Mutations in a nanobody designed against amicyanin

The target is amicyanin from Alphaproteobacteria: MRLISRRTMLAILAGMSFAPAVAARADTQLHVIEIDKMKFGAAPAEIHVGDTIVWKNIDLVKHTATARDGSFDIDLPRKSQDSMIVKTPGTVEVYCRYHPGMIMTLVVTA

The starting nanobody, numbered sequentially like the target, is: EVQLVESGGGLVQPGGSLTLSCAASGSISSIYVMAWYRQAPGKKRELVAGIFDDGFPVYADSVKGRFTISRDNAKNSVYLQMNSLRAEDTAVYYCAVRLSSNVRPFHWGQGTLVTVSS

Co-folded model of the target and the binder:
Amino acid sequence: MRLISRRTMLAILAGMSFAPAVAARADTQLHVIEIDKMKFGAAPAEIHVGDTIVWKNIDLVKHTATARDGSFDIDLPRKSQDSMIVKTPGTVEVYCRYHPGMIMTLVVTA
Amino acid sequence: EVQLVESGGGLVQPGGSLTLSCAASGSISSIYVMAWYRQAPGKKRELVAGIFDDGFPVYADSVKGRFTISRDNAKNSVYLQMNSLRAEDTAVYYCAVRLSSNVRPFHWGQGTLVTVSS
């Protein structure tokens, strides 16, 4: 019976990664964009396909969140809210059909 | 620190029902959003349903009409009633909360397994 040499099994933990952080970044996100004083609130910094956007109209007049490219058109009566799931990557201009000066830009990545 | 305790997961037949519950505890002044996410093997963790402090709910398209989210603000608890369950609903379900209206990350629970199988 031959004894195994005292070579310590090299604990090759190379490749033990902190990959858990990557899984957390794959999560779909929930964003809120408020509409007040005839203006859209700030665009979320990172929007990905599959994310949910809640448009919350806290103004006293009706608005819409309408994509210039036609990909969505959401009616928002006064003091109401509605949601959408983001389906198309790219840059989209959003405006209100009742108020020509109400414009914002969303940047969506895949 | 916030702790989230999920319960109600298990094995259920297709077409069956389950209710998931989650209670938030710890240093909590208020909870802006309570949500359920799920992750099936090999897939990203996806939003299933969320509910705001004013009771406004959001749902993923795949669960609309089958799942109902509700919350009890006095108990800092959120519930997911899952009806008409399908094999595709098999996943680990995670409770998640966002404590303020500003752009803050979710706090996550440990998850509860739901298996829909005959």

All structures and changes in binding described here are computed predictions, not laboratory measurements.

The verdict on F56R+R98K+F106P is greatly reduced predicted binding. In the binder's CDR2, Phe56 lies against target Val54, Gln81 and Asp82; arginine keeps only Gln81 of these and adds a hydrogen bond to the target's Lys79 backbone. In CDR3, Lys98 loses the hydrogen bond from Arg98 to the backbone of target Leu30, and Pro106 gives up a faint contact with that leucine. Any of these losses could contribute, and the starting sequence remains the working design.

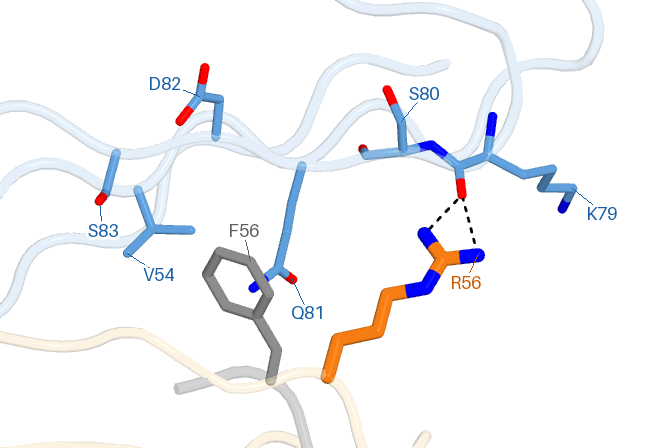
F56R, with the old side chain in gray, the new one in orange, and target residues including Val54, Lys79, Gln81 and Asp82 in blue. Dashes in these pictures mark polar contacts in a single prediction; some don't hold up in repeat predictions, and the text doesn't count them.

Under the V103T variant, interaction with the target is expected to be essentially unaffected. Neither valine nor the similarly shaped but more polar threonine makes lasting contact with the target from this CDR3 position, which probably explains the indifference. The mutation is not kept.

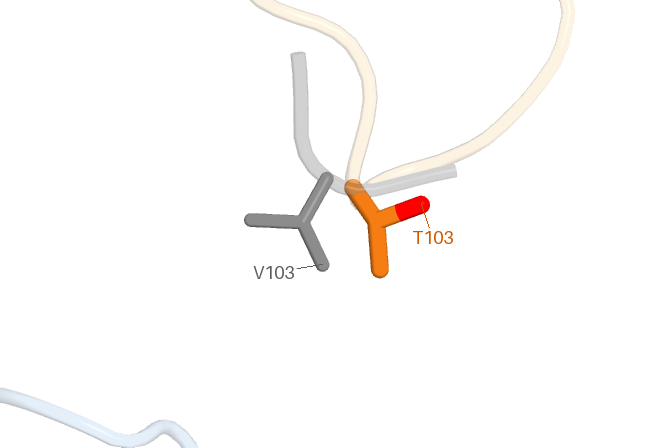
V103T, with no target residue near enough to be drawn.

When introduced into this binder, D54Y+F56N+R98L severely impairs predicted binding. The binder's Asp54, in CDR2, forms a salt bridge with target Lys56 and a hydrogen bond with target Gln81. The variant removes that charge along with the Phe56 ring and the Arg98 hydrogen bond donor. It cannot be placed reliably on the target, so its new contacts are unknown.

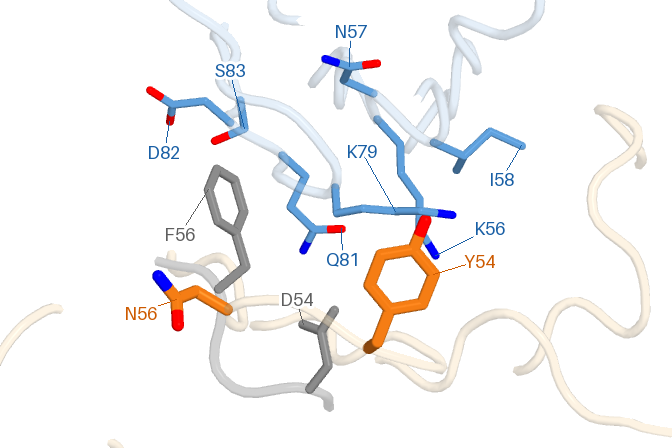
D54Y+F56N, with target residues including Lys56, Gln81 and Asp82.

Consider F52M+F56W+F106R, which tends to worsen modelled binding. The binder's Phe52, in CDR2, covers a hydrophobic patch of target Leu30, Val32 and Val54, whereas methionine meets target Val32 and Lys56. Trp56 retains only target Gln81. The binder shifts, and although Arg106 hydrogen bonds to target Gln29 and the Leu30 backbone, the new polar contacts apparently do not repay the lost packing.

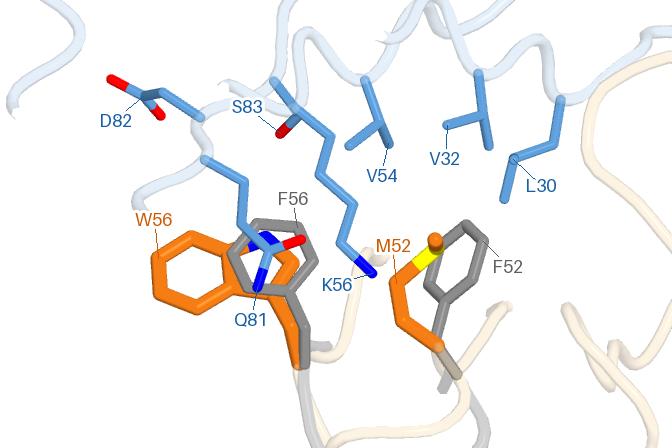
F52M+F56W, with target residues including Leu30, Val32, Val54, Lys56 and Gln81.

With V33W+F56H+Y59M, the predicted association with the target seems to deteriorate sharply. Binder Val33 in CDR1 and Tyr59 in CDR2 only graze target Leu30 and Ile85, respectively. Tryptophan adds considerable bulk and histidine offers a smaller, more polar ring than Phe56, but no dependable complex emerges to show which change matters.

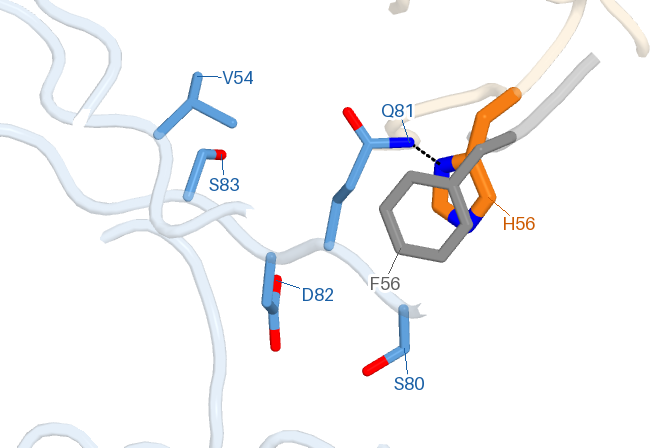
F56H, with target residues including Val54, Gln81 and Asp82.

When you put D54V+F56S+R98V into the binder, predicted affinity falls steeply. Valine side chains can reproduce neither the salt bridge to target Lys56 nor the hydrogen bond to target Leu30, and serine offers little of the packing surface of Phe56. The bound arrangement is uncertain, so these explanations rest on the old contacts alone.

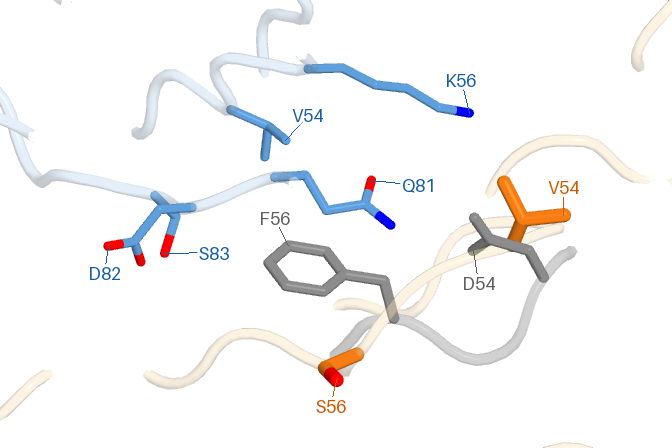
D54V+F56S laid onto the working design's pose, with target residues including Val54, Lys56 and Gln81.

The verdict on D54S is much weaker computed binding. Serine can still form hydrogen bonds, but it is shorter than aspartate and has no charge to pair with target Lys56. This mutation alone leaves the binder without a trustworthy placement, suggesting that the carboxylate facing target Lys56 and Gln81 is an important anchor.

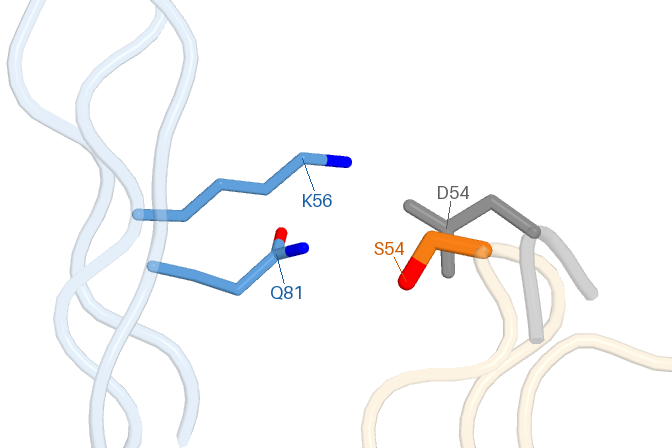
D54S, with target Lys56 and Gln81.

Under the F56N variant, interaction with the target is predicted to be disfavoured. Asparagine still touches target Gln81 but leaves Val54 and Asp82. The binder's Phe52 and Pro57 backbone pick up contacts with Gln81, while its Asp54 loses the hydrogen bond there and its framework Asp61 loses a salt bridge to target Lys87. A small amide appears to be a poor substitute for a ring spanning these strands.

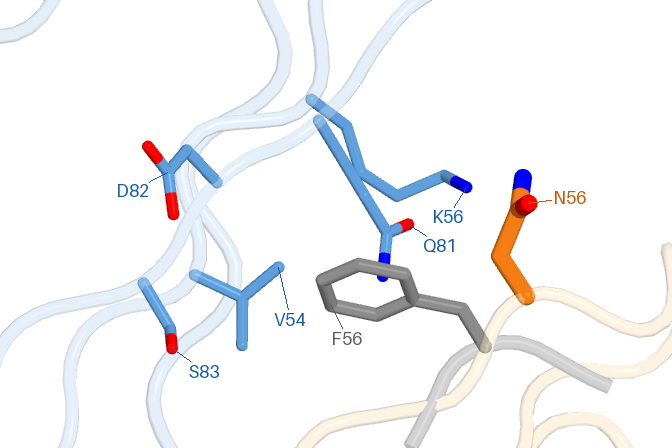
F56N, with target residues including Val54, Gln81 and Asp82.

When introduced into this binder, Y32I strongly impairs modelled binding. The binder's Tyr32, in CDR1, only brushes target Val32, yet with isoleucine there is no reliable bound arrangement. So light a contact does not explain so large a loss.

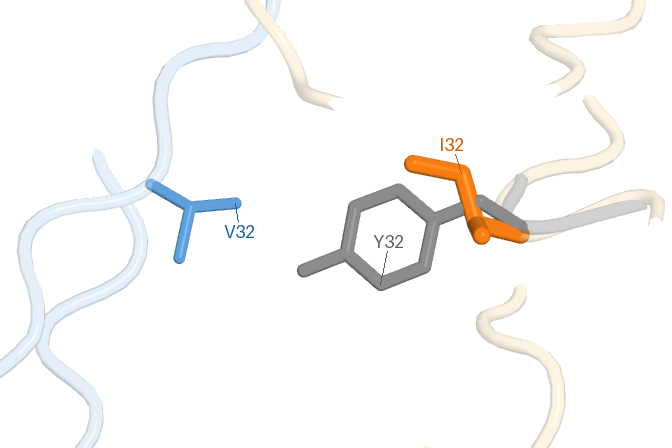
Y32I laid onto the working design's pose, with target Val32.

Consider Y32L, which is expected to worsen binding greatly. Leucine branches farther from the backbone than isoleucine, but it too leaves the binder's placement unresolved. Hydrophobicity near target Val32 therefore seems insufficient, and the tyrosine's ring or hydroxyl may have a role that the contacts do not reveal.

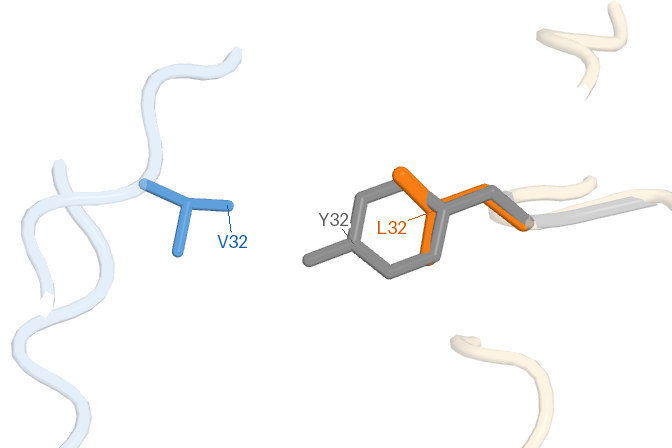
Y32L laid onto the working design's pose, with target Val32.

With Y32E+F56L+R98Q, the computed association seems to deteriorate badly. The binder loses Tyr32, the ring that rests on target Val54, and the arginine that reaches target Leu30. No credible complex shows what replaces them. Losing the tyrosine could be enough, judging by the single mutations, but this variant does not isolate it.

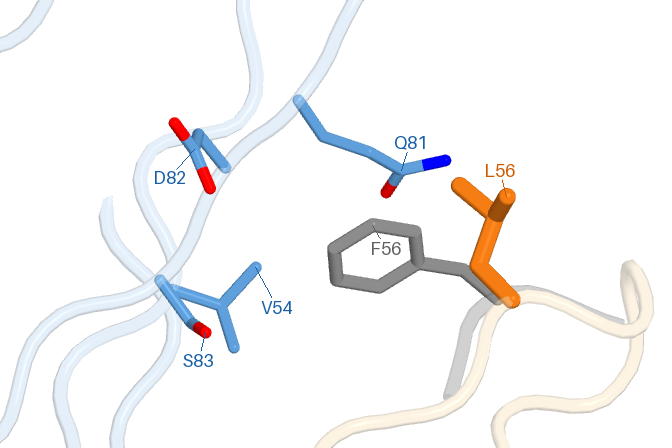
F56L laid onto the working design's pose, with target Val54, Gln81, Asp82 and Ser83.

When you put F56M into the binder, predicted affinity drops a long way. Methionine is hydrophobic but flexible, and the variant finds no well-defined seat on the target. Together with F56N, this suggests that the surface around target Val54 and Gln81 prefers the flat phenyl ring. Why methionine fares worse than asparagine is unclear. The working design is still the starting sequence.

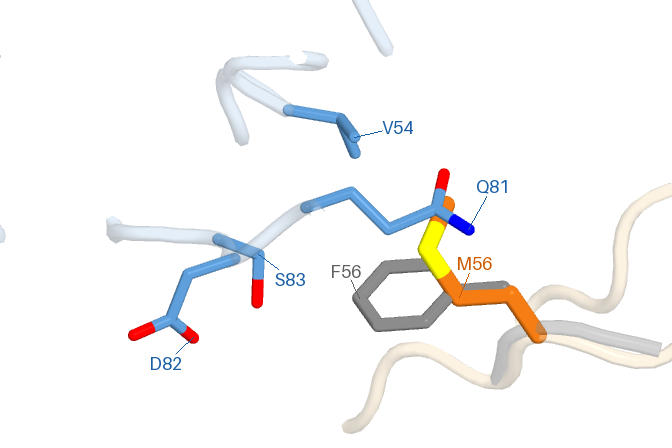
F56M laid onto the working design's pose, with target Val54, Gln81, Asp82 and Ser83.

The verdict on P57K is improved predicted binding. Neither proline nor lysine at this CDR2 position holds a contact with the target, so the contacts do not account for the gain. Removing proline may let the backbone beside the binder's Phe56 settle more comfortably. P57K enters the working design.

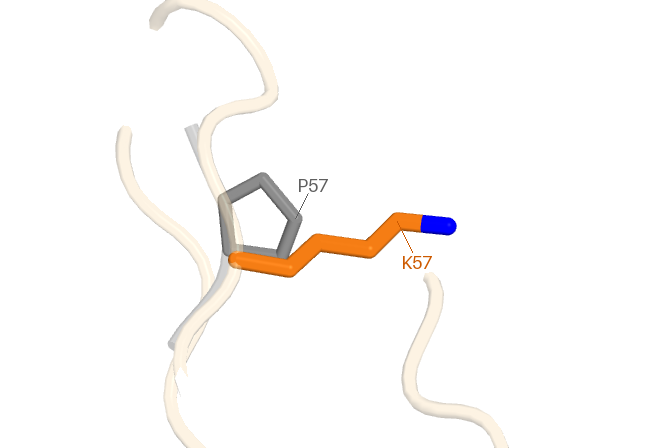
P57K, with no target residue near enough to be drawn.

Under the S101K variant, interaction with the target is predicted to be favoured. Ser101 in CDR3 has no consistent partner, whereas lysine forms a salt bridge with target Glu34. The long, positive side chain reaches an acid that serine leaves unused, which is the likely source of the gain. S101K joins P57K in the working design.

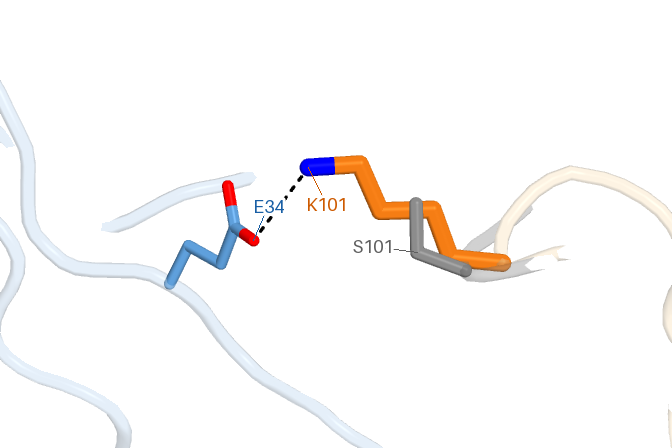
S101K, with target Glu34.

When introduced into this binder, V33I+P105D+F106W improves computed binding. Ile33 rests against target Leu30, which valine only skims. Phe106 already sits against that leucine in the working design, and tryptophan keeps the contact with a larger ring. Position 105 stays out of regular contact before and after. Fuller burial of Leu30 is a plausible explanation, though no single mutation can be credited, and all three are carried forward.

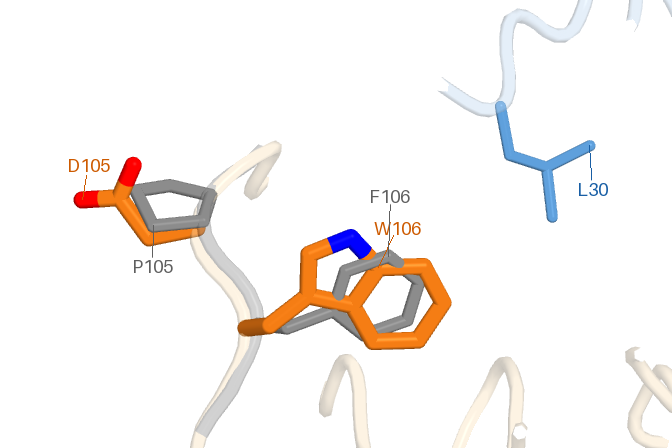
P105D+F106W, with target Leu30.

Consider W106I, which tends to worsen predicted binding severely. Isoleucine no longer holds contact with target Leu30. Hydrogen bonds to the target backbone also disappear, from binder Tyr37 to Thr28 and from binder Arg98 to Leu30. The large ring may both cover the leucine and steady its surroundings, and Trp106 stays.

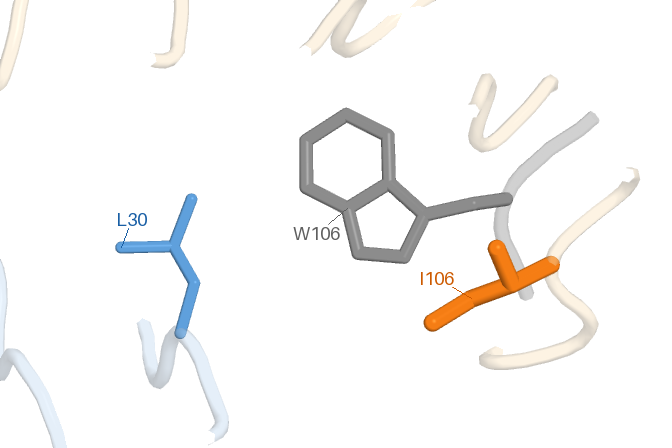
W106I, with target Leu30.

With F56Q+R104N+W106L, the modelled association seems to deteriorate. Gln56 hydrogen bonds to target Gln81 but gives up the ring's contacts with Val54, Asp82 and Ser83. In CDR3, Asn104 preserves the hydrogen bond from Arg104 to target His31, and Leu106 lies against target Gln29 and Leu30. The binder shifts, its Ile33 leaving Leu30 and its Tyr37 trading a hydrogen bond with target Thr28 for one with Thr52. Lost aromatic packing may be responsible, but the effects cannot be separated, and the variant is set aside.

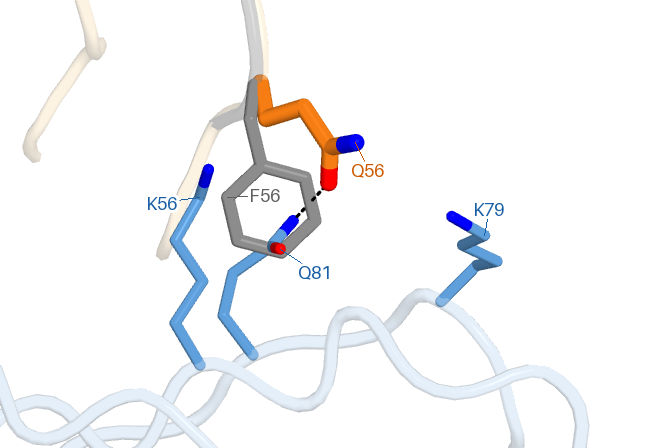
F56Q, with the earlier binder laid onto the new pose beside target Lys56, Lys79 and Gln81.

The best design overall carries V33I+P57K+S101K+P105D+F106W and is predicted to bind far better than the start, in a confidently modelled complex: EVQLVESGGGLVQPGGSLTLSCAASGSISSIYIMAWYRQAPGKKRELVAGIFDDGFKVYADSVKGRFTISRDNAKNSVYLQMNSLRAEDTAVYYCAVRLSKNVRDWHWGQGTLVTVSS

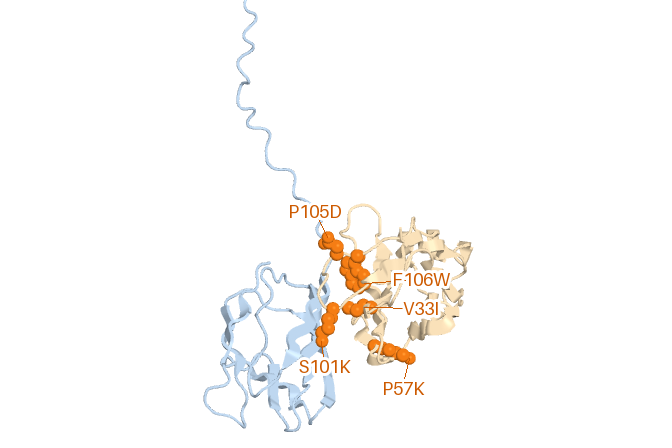
The final complex, with the target in pale blue, the binder in pale orange and the side chains that differ from the start as orange spheres.

The predictions favour a binder that covers the target's hydrophobic strand residues Leu30, Val32 and Val54. The binder's Phe52 touches this whole patch, while Ile33, Leu47, Val58 and Trp106 gather around Leu30, with a large aromatic side chain preferred at 106. Phenylalanine is the best residue tried at binder position 56, where it extends from target Val54 across Gln81, Asp82 and Ser83.

Around that patch, the predictions favour complementary charges: an acid at binder position 54 for target Lys56, and a lysine at 101 for target Glu34. The best design also keeps Arg98 for the target's Leu30 backbone and Arg104 for His31, though neither is tested alone. Its framework pairs Asp61 with target Lys87 and holds target Asp27 and Thr28 through Tyr37, Arg45, Leu47 and Trp108, positions that no variant alters.

The predictions argue against removing the charge of binder Asp54, or swapping Tyr32, Phe56 or Trp106 for nonaromatic side chains, even hydrophobic ones. They also give no support to trading broad packing for an extra hydrogen bond. They favour keeping those anchors while placing lysine instead of proline at 57, reaching an unpaired target charge, and filling in around target Leu30.